Designing a nanobody against mouse FKBP10

Target, an FKBP-type domain of mouse peptidyl-prolyl cis-trans isomerase FKBP10: GDFMRYHYNGSLMDGTLFDSSYSRNHTYNTYVGQGYIIPGMDQGLQGACIGERRRITVPPHLAYGENGTGDKIPGSAVLIFDVHVIDFH

Starting nanobody, numbered sequentially: EVQLVESGGGLVQPGGSLRLSCAASGFTFGSYAMSWVRQAPGKGLEWIGRIFPGGITYYNPSLKSLVTISRDNSKNTLYLQMNSLRAEDTATYYCARGKIFRPPELDIWGQGTTVTVSS

This is the structural model for those sequences.
């Protein structure tokens, strides 16, 4: 369970952006592997190195499932995260 | 109105088992990560575990062997199965809803259901 800081863009398969750390001008900071983030990201960030850029494709059962969430993530959506790992401790 | 209502608490003998339920209403239950938390008399809150919309679970390592969290999104219901109960498991058990993008931040809580483990 390392504490990681990263930037990301989250988009749907059609390219529609639903979330971004860049739009908030601040890294997302969290423990990885402990269920603090959706399981697909928790799993997808395993083994990442400082400075790495990684594309993580998350199926709906590891994200928000059949119901989706909010206005921007429809049900049964595959999510794409483009991540830039800044550091971890 | 957004509500979480726990049920299934009561008196149980040491070594016994108990299943708690949490009925959710007023929001799209299947979109949220949900947690169970307990508080023993005179103690602070102890996180038990979290379950995500697709069913993946995370547990407090000290309780992992004793509990199983499940959900039925079609019934808007969260469950906590507890086995091999001991006197130290006496507590009020709460279900709580995690924020959409920050699941450890619990924004809606139930009133709790009390479990007493005693001979």
């Amino acid at each position: 369970g390392d504490f990681m800081r990263y930037h990301y863009n989250g988009s749907l398969m059609d390219g529609t952006l639903f979330d971004s750390s860049y739009s908030r001008n601040h890294t997302y900071n969290t423990y990885v592997g402990q269920g603090y983030i959706i399981p697909g990201m928790d799993q997808g960030l395993q083994g990442a190195c400082i400075g790495e850029r990684r594309r993580i494709t998350v199926p709906p059962h590891l994200a928000y499932g059949e119901n989706g969430t909010g206005d921007k993530i429809p049900g049964s959506a595959v999510l794409i995260f483009d991540v830039h790992v800044i550091d971890f401790h | 109105e957004v509500q979480l209502v726990e049920s299934g608490g009561g008196l149980v003998q040491p070594g016994g088992s108990l299943r708690l339920s949490c009925a959710a209403s007023g929001f799209t239950f299947g979109s949220y990560a949900m947690s169970w938390v307990r508080q023993a008399p005179g103690k602070g809150l102890e996180w038990i575990g979290r379950i995500f919309p697709g069913g993946i679970t995370y547990y407090n390592p000290s309780l992992k062997s004793l509990v199983t969290i499940s959900r039925d999104n079609s019934k808007n219901t969260l469950y906590l199965q507890m086995n091999s109960l001991r006197a130290e498991d006496t507590a009020t058990y709460y279900c709580a809803r995690g924020k959409i993008f920050r699941p450890p931040e619990l924004d809606i809580w139930g009133q709790g259901t009390t479990v007493t483990v005693s001979s």

All structures and binding outcomes described here are computed predictions, not measurements.

1. Problem: What happens if the binder changes proline 53 to leucine in CDR2 and isoleucine 100 to alanine in CDR3? Solution: The modelled interaction gets weaker. Both original residues rest against target Tyr64, and Ile100 also touches target Thr69. The variant has no reliable pose, so lost packing is only a possible cause. The starting design remains the current lead.

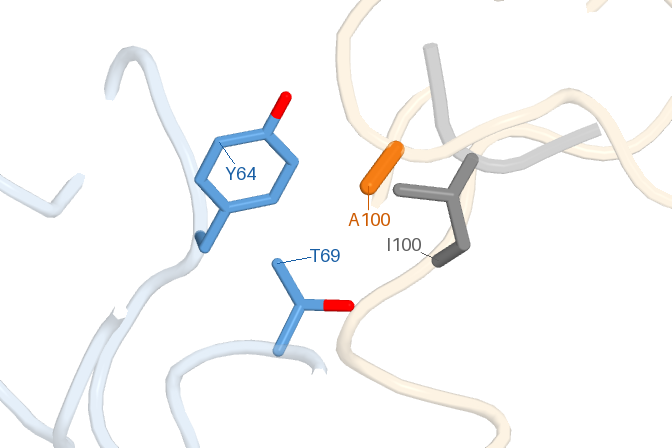
Isoleucine 100 to alanine, with the old side chain gray, the new one orange, and target Tyr64 and Thr69 blue. Throughout, dashed lines are the polar contacts of just the one model drawn; the discussion ignores those that don't recur across predictions.

2. Problem: How does the binder respond to serine 31 to glutamine in CDR1 and glycine 54 to leucine in CDR2? Solution: It is expected to bind more weakly. Ser31 hydrogen-bonds to the backbone of target Gly68, while Gly54 grazes target His61. Larger residues may fit these loops poorly, but their placement is uncertain. Neither mutation stays.

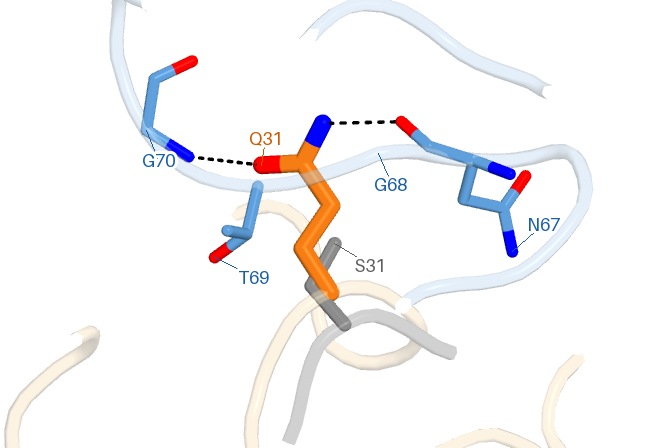
Serine 31 to glutamine beside target Asn67, Gly68, Thr69 and Gly70.

3. Problem: What follows from isoleucine 56 to valine in CDR2 and proline 104 to alanine in CDR3? Solution: The modelled interaction gets stronger, making this the current lead. Val56 keeps target Pro39 but lets go of Leu62, and Ala104 still meets target Tyr36. Binder Phe101 gains contact with target Asp19. The smaller residues may let the loops settle differently, though neither can be credited alone.

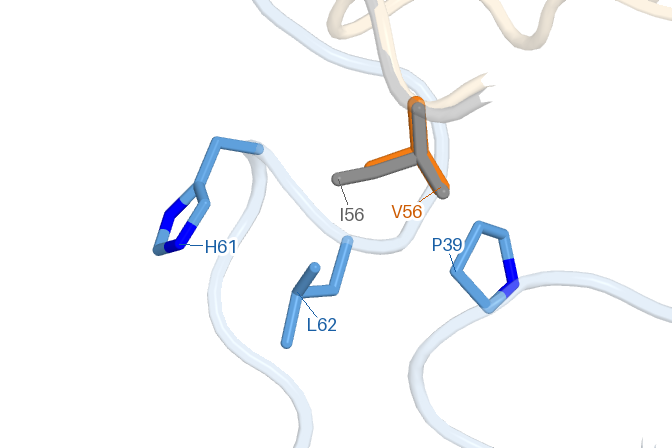
Isoleucine 56 to valine near target Pro39, His61 and Leu62.

4. Problem: What is the effect of glycine 54 to aspartate with arginine 102 to histidine in CDR3? Solution: A much weaker binder is expected, and the current lead stands. Arg102 lies against Tyr28 on a target strand, a contact the shorter histidine may not reproduce. Aspartate also adds charge where there was no side chain. With no dependable pose, both explanations are tentative.

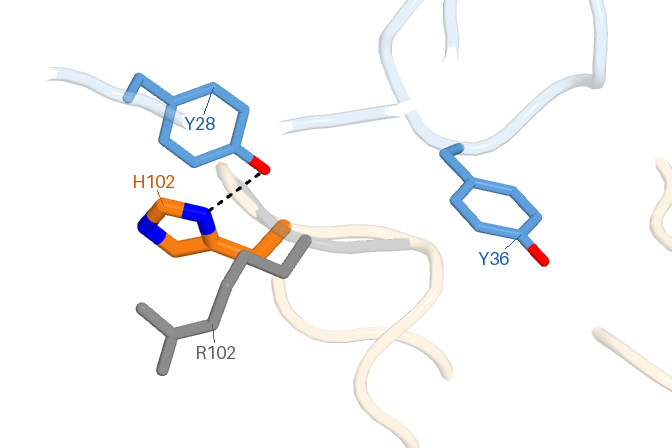
Arginine 102 to histidine with target Tyr28 and Tyr36.

5. Problem: How does glycine 30 to serine in CDR1 fare with phenylalanine 101 to leucine in CDR3? Solution: The modelled interaction gets far weaker, so both are dropped. In the current lead, Gly30 brushes target Tyr64 and Asn67, while Phe101 touches target Asp19 and hydrogen-bonds through its backbone to target Tyr28. The variant cannot be placed reliably, leaving the cause unclear.

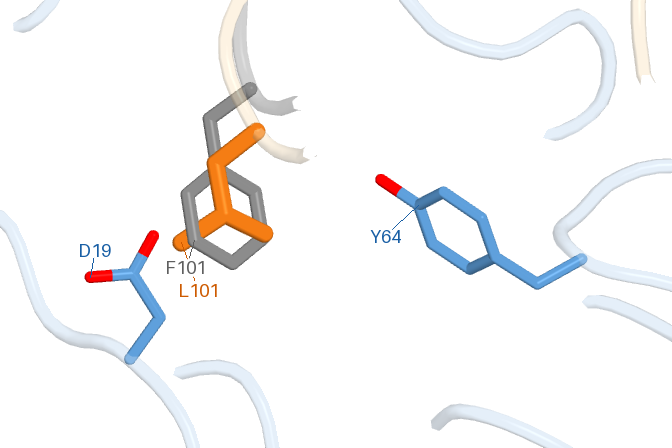
Phenylalanine 101 to leucine near target Asp19 and Tyr64.

6. Problem: What if CDR3 takes isoleucine 100 to proline and arginine 102 to valine? Solution: Predicted binding weakens, and neither is kept. Pro100 retains the backbone hydrogen bond to target Tyr64 but loses the packing against Tyr64 and Thr69. Val102 hardly reaches target Tyr28. This suggests that the loop needs side-chain reach as well as backbone bonding.

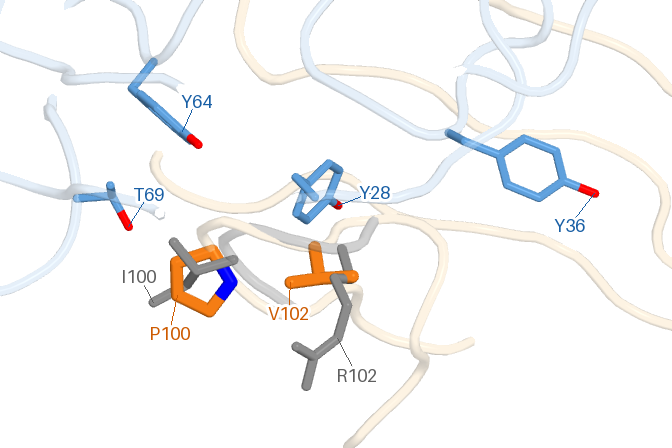
Isoleucine 100 to proline and arginine 102 to valine with target Tyr28, Tyr36, Tyr64 and Thr69.

7. Problem: What comes of proline 53 to alanine with phenylalanine 101 to valine? Solution: This variant is expected to be a stronger binder and becomes the current lead. Ala53 still touches target Tyr64. Val101 keeps its backbone bond to target Tyr28 and now packs against that residue too. Binder Arg102 gains a hydrogen bond to the backbone of target Asn29, so the pair may seat CDR3 better along the strand.

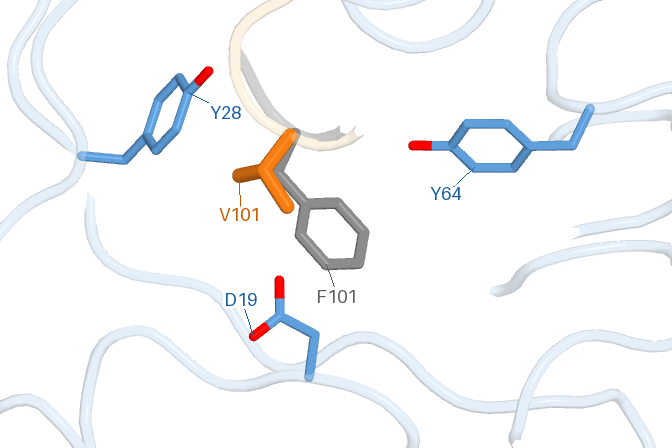
Phenylalanine 101 to valine among target Asp19, Tyr28 and Tyr64.

8. Problem: How do serine 31 to aspartate and arginine 102 to tryptophan affect binding? Solution: The modelled interaction becomes much weaker, and both are discarded. No trustworthy pose emerges. Plausibly, charged aspartate cannot replace serine as a hydrogen-bond donor to target Gly68, and rigid tryptophan cannot copy arginine's bond to target Asn29.

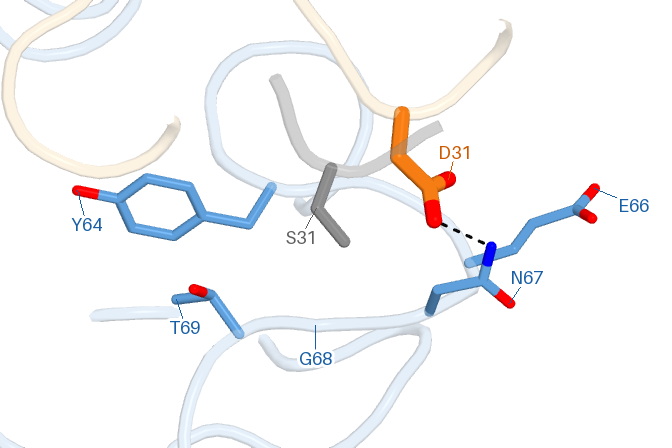
Serine 31 to aspartate beside target Glu66, Asn67, Gly68 and Thr69.

9. Problem: What do valine 101 to arginine and leucine 106 to tyrosine, both in CDR3, do? Solution: They strengthen the modelled interaction and enter the current lead. Arg101 keeps the backbone bond to target Tyr28 and forms a salt bridge with target Asp19. It also lies against target Arg24, despite their like charges. Position 106 makes no lasting contact before or after, so the salt bridge is the likelier cause, though it is not tested alone.

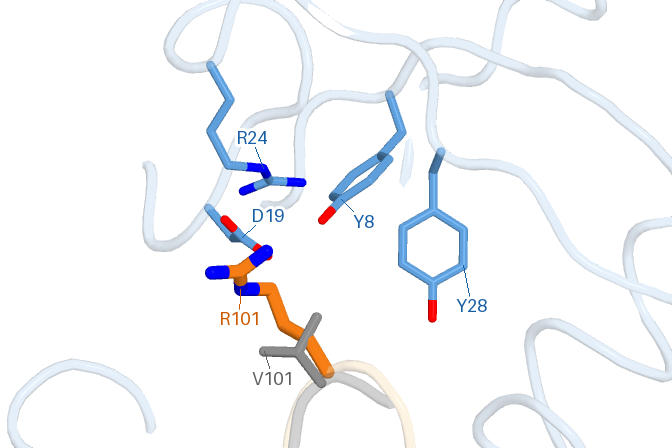
Valine 101 to arginine with target Tyr8, Asp19, Arg24 and Tyr28.

10. Problem: Where do isoleucine 100 to proline and arginine 101 to phenylalanine take the design? Solution: A weaker binder is predicted, leaving the current lead in place. Phe101 reaches target Tyr64 and Ile73 but cannot form the salt bridge. Pro100 loses packing on target Tyr64 and Thr69, and binder Arg102 loses its bond to target Asn29. The new aromatic contacts apparently do not repay these losses.

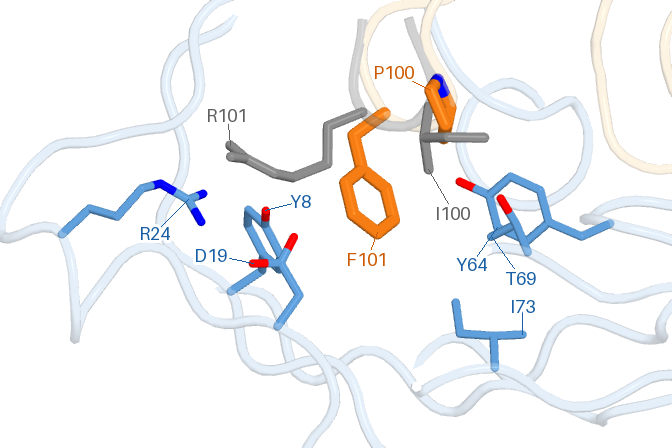
Arginine 101 to phenylalanine and isoleucine 100 to proline near target Asp19, Arg24, Tyr64, Thr69 and Ile73.

11. Problem: What results from serine 31 to tyrosine and valine 56 to phenylalanine? Solution: The modelled interaction gets weaker, and neither is retained. Tyr31 covers target Gly68 through Gly70 without serine's hydrogen bond, and Phe56 adds target Leu62. Binder Gly54 gains a backbone bond with target Ala63, but binder Ile100 loses its bond to target Tyr64, and binder Thr28 leaves target Asn67. The rings may shift the binder, gaining packing at the cost of better contacts.

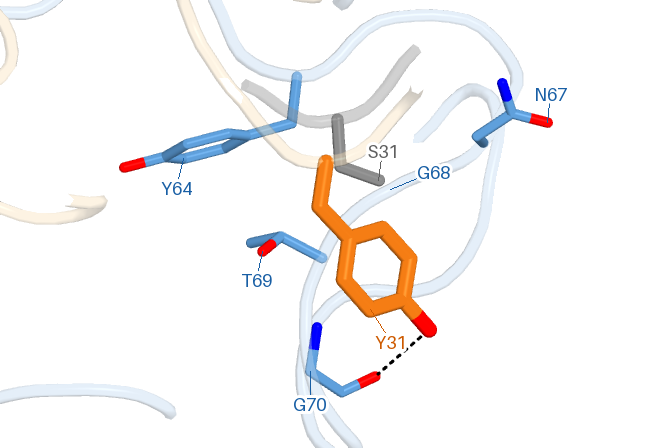
Serine 31 to tyrosine with target Tyr64 and Asn67 through Gly70.

12. Problem: What about serine 31 to threonine and valine 56 to isoleucine? Solution: The variant is expected to be a weaker binder and is set aside. Thr31 preserves serine's contacts and adds target Tyr64, while Ile56 regains target Leu62. These contacts do not explain the decline, although variant 3 also favors the design with valine at 56.

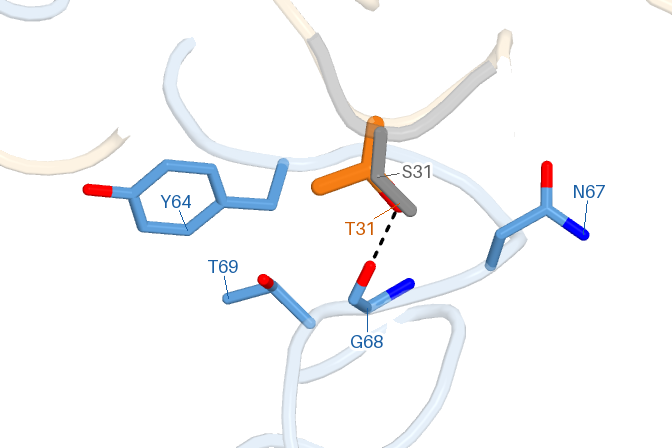
Serine 31 to threonine near target Tyr64, Asn67, Gly68 and Thr69.

13. Problem: How does the design fare with arginine 102 to tryptophan and alanine 104 to lysine? Solution: Predicted binding is far weaker, so the current lead holds. Trp102 still meets target Tyr28, and Lys104 meets target Tyr36, but the hydrogen bond to target Asn29 disappears. That loss may contribute, as may putting a long, charged residue where alanine suffices.

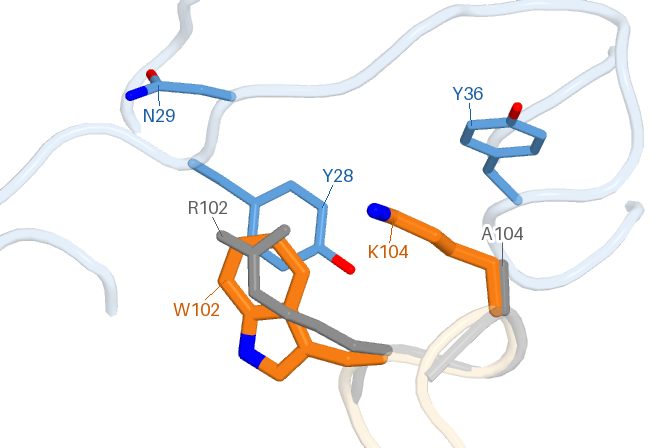
Arginine 102 to tryptophan and alanine 104 to lysine beside target Tyr28, Asn29 and Tyr36.

14. Problem: What happens with alanine 53 to proline and arginine 101 to leucine? Solution: The modelled interaction weakens sharply, and both are dropped. Pro53 touches target Tyr64 as alanine does. Leu101 contacts target Asp19 without pairing with its charge, and takes over the packing and backbone bond to target Tyr64 from binder Ile100. Binder Arg102 loses its bond to target Asn29, suggesting a less favorable arrangement across CDR3.

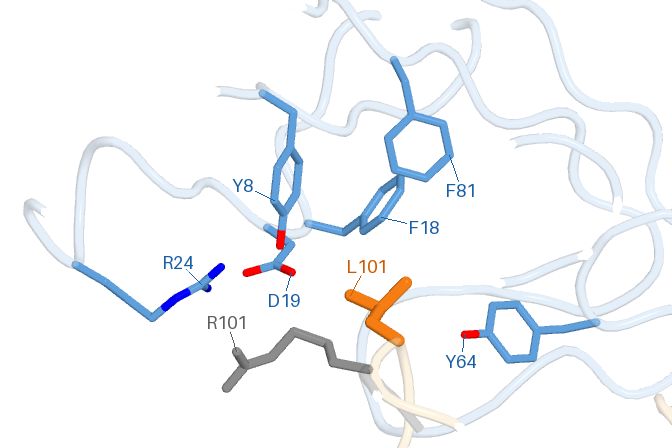
Arginine 101 to leucine among target Tyr8, Phe18, Asp19, Arg24, Tyr64 and Phe81.

15. Problem: What do isoleucine 100 to proline and arginine 102 to valine do in the current lead? Solution: A far weaker binder is expected, and the pair is not kept. The packing losses of variant 6 recur. This time the bond to target Asn29 also goes, along with the packing of binder Arg101 against target Arg24. The same mutations may cost more because there is more to lose.

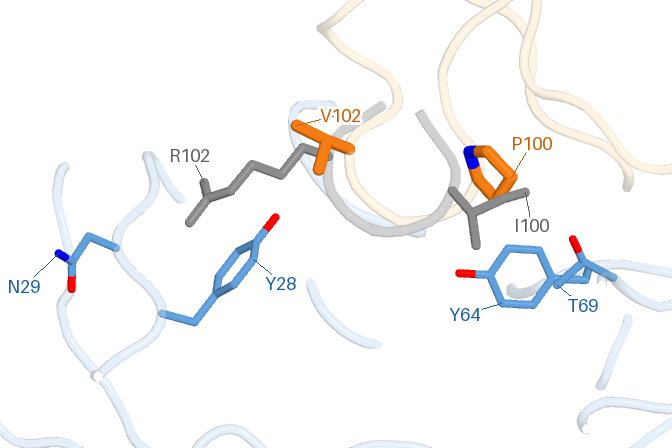
Isoleucine 100 to proline and arginine 102 to valine near target Tyr28, Asn29, Tyr64 and Thr69.

16. Problem: What follows from glycine 30 to arginine and arginine 102 to aspartate? Solution: The modelled interaction gets much weaker, and the current lead is unchanged. Short, negative aspartate seems ill suited to replace arginine against target Tyr28 and the Asn29 backbone, while Arg30 adds bulk near target Tyr64 and Asn67. The pose is too uncertain to confirm either idea.

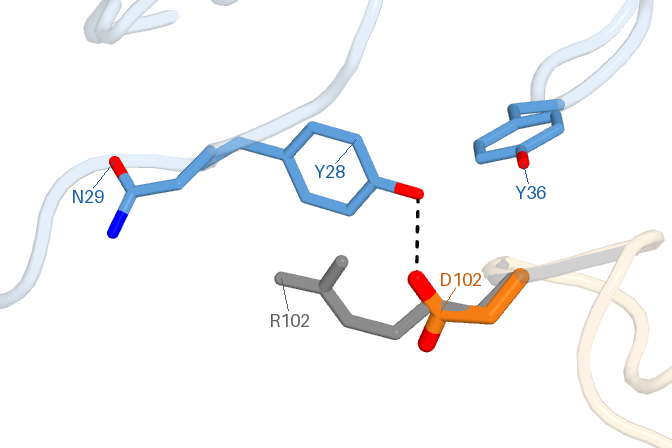
Arginine 102 to aspartate with target Tyr28, Asn29 and Tyr36.

17. Problem: How does the binder respond to arginine 50 to glutamine and alanine 53 to threonine, both in CDR2? Solution: It is expected to bind far more weakly, so neither stays. Arg50 hydrogen-bonds to the backbone of target Gly35, which glutamine may not reach. Branched threonine may also sit less easily than alanine against target Tyr64. The variant has no reliable placement to check this against.

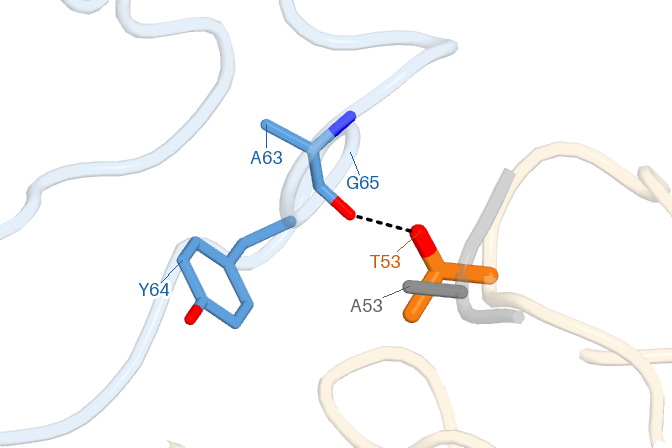
Alanine 53 to threonine beside target Ala63, Tyr64 and Gly65.

18. Problem: What is the effect of tyrosine 58 to valine in CDR2 with arginine 101 to leucine? Solution: Modelled binding becomes much weaker, and both are discarded. Val58 keeps target Gly35 but loses Gln34 and the hydrogen bond to Asp42. Leu101 touches target Asp19 without a salt bridge. Two target aspartates thus lose polar partners together, a likely reason for the decline.

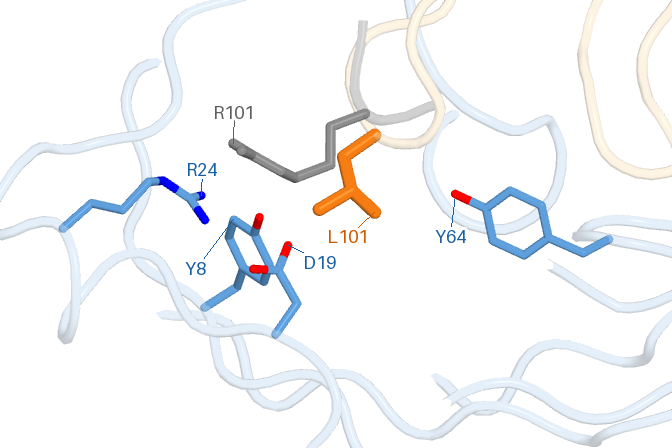
Arginine 101 to leucine near target Tyr8, Asp19, Arg24 and Tyr64.

19. Problem: What comes of serine 31 to arginine and glycine 54 to tyrosine? Solution: The variant is expected to be a much weaker binder and is not adopted. Arg31 keeps the bond to target Gly68 but trades Thr69 for Asn67. Tyr54 meets target His61 and Gly65 and bonds to the Glu66 backbone. However, binder Phe52 loses target Ile37 and Ile38, and binder Thr28 loses target Asn67. The hydrophobic packing may matter more than the new loop contacts.

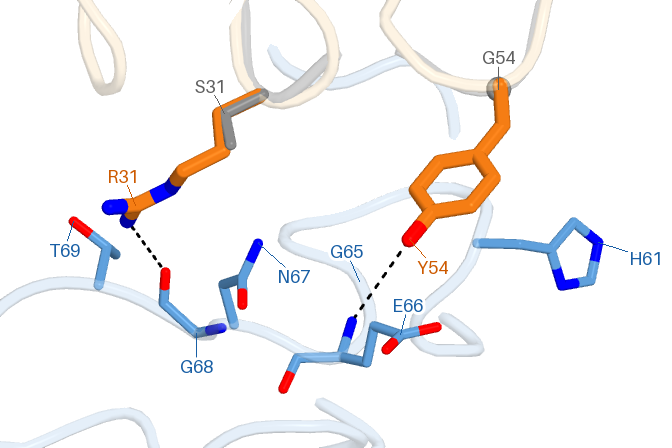
Serine 31 to arginine and glycine 54 to tyrosine, with the old binder overlaid on the new pose, near target His61 and Gly65 through Thr69.

The best design is variant 9: EVQLVESGGGLVQPGGSLRLSCAASGFTFGSYAMSWVRQAPGKGLEWIGRIFAGGVTYYNPSLKSLVTISRDNSKNTLYLQMNSLRAEDTATYYCARGKIRRPAEYDIWGQGTTVTVSS

It carries proline 53 to alanine, isoleucine 56 to valine, phenylalanine 101 to arginine, proline 104 to alanine and leucine 106 to tyrosine. Its interface is modelled with confidence, and it is expected to be a far stronger binder than the starting design.

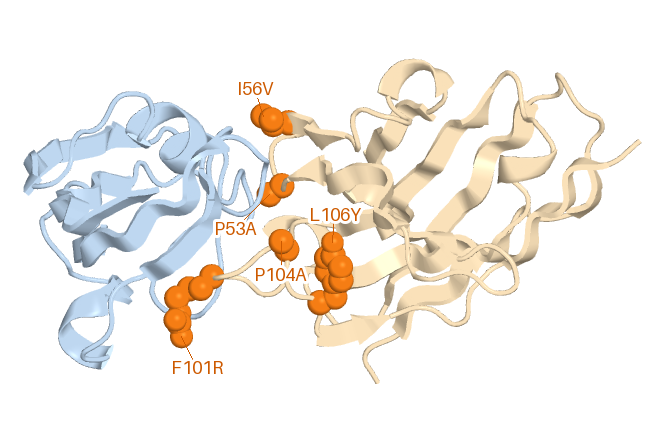
The final complex, with the target pale blue, the binder pale orange and the mutated side chains as orange spheres.

What does this target want from a binder? Every variant pairs two mutations, so preferences at single positions are inferences. In CDR3, the predictions favor isoleucine at 100 against target Tyr64 and Thr69, arginine at 101 paired with target Asp19, and arginine at 102 reaching target Tyr28 and Asn29. Compact binder residues Pro103 and Ala104 cover target Tyr36.

In CDR2, they favor aromatic Phe52 over target Ile37, Ile38 and Pro39, flanked by hydrogen bonds from binder Arg50 to target Gly35 and from binder Tyr58 to target Asp42. Nearby binder residues do best small: Gly30, Ser31 with its bond to target Gly68, Ala53, Gly54 and Val56.

The predictions disfavor added bulk at those small positions, proline or alanine at 100, replacement of Arg102, and nonpolar substitutes for the partners of the target's aspartates. Extra contacts alone do not ensure stronger predicted binding, particularly when established ones are lost in exchange.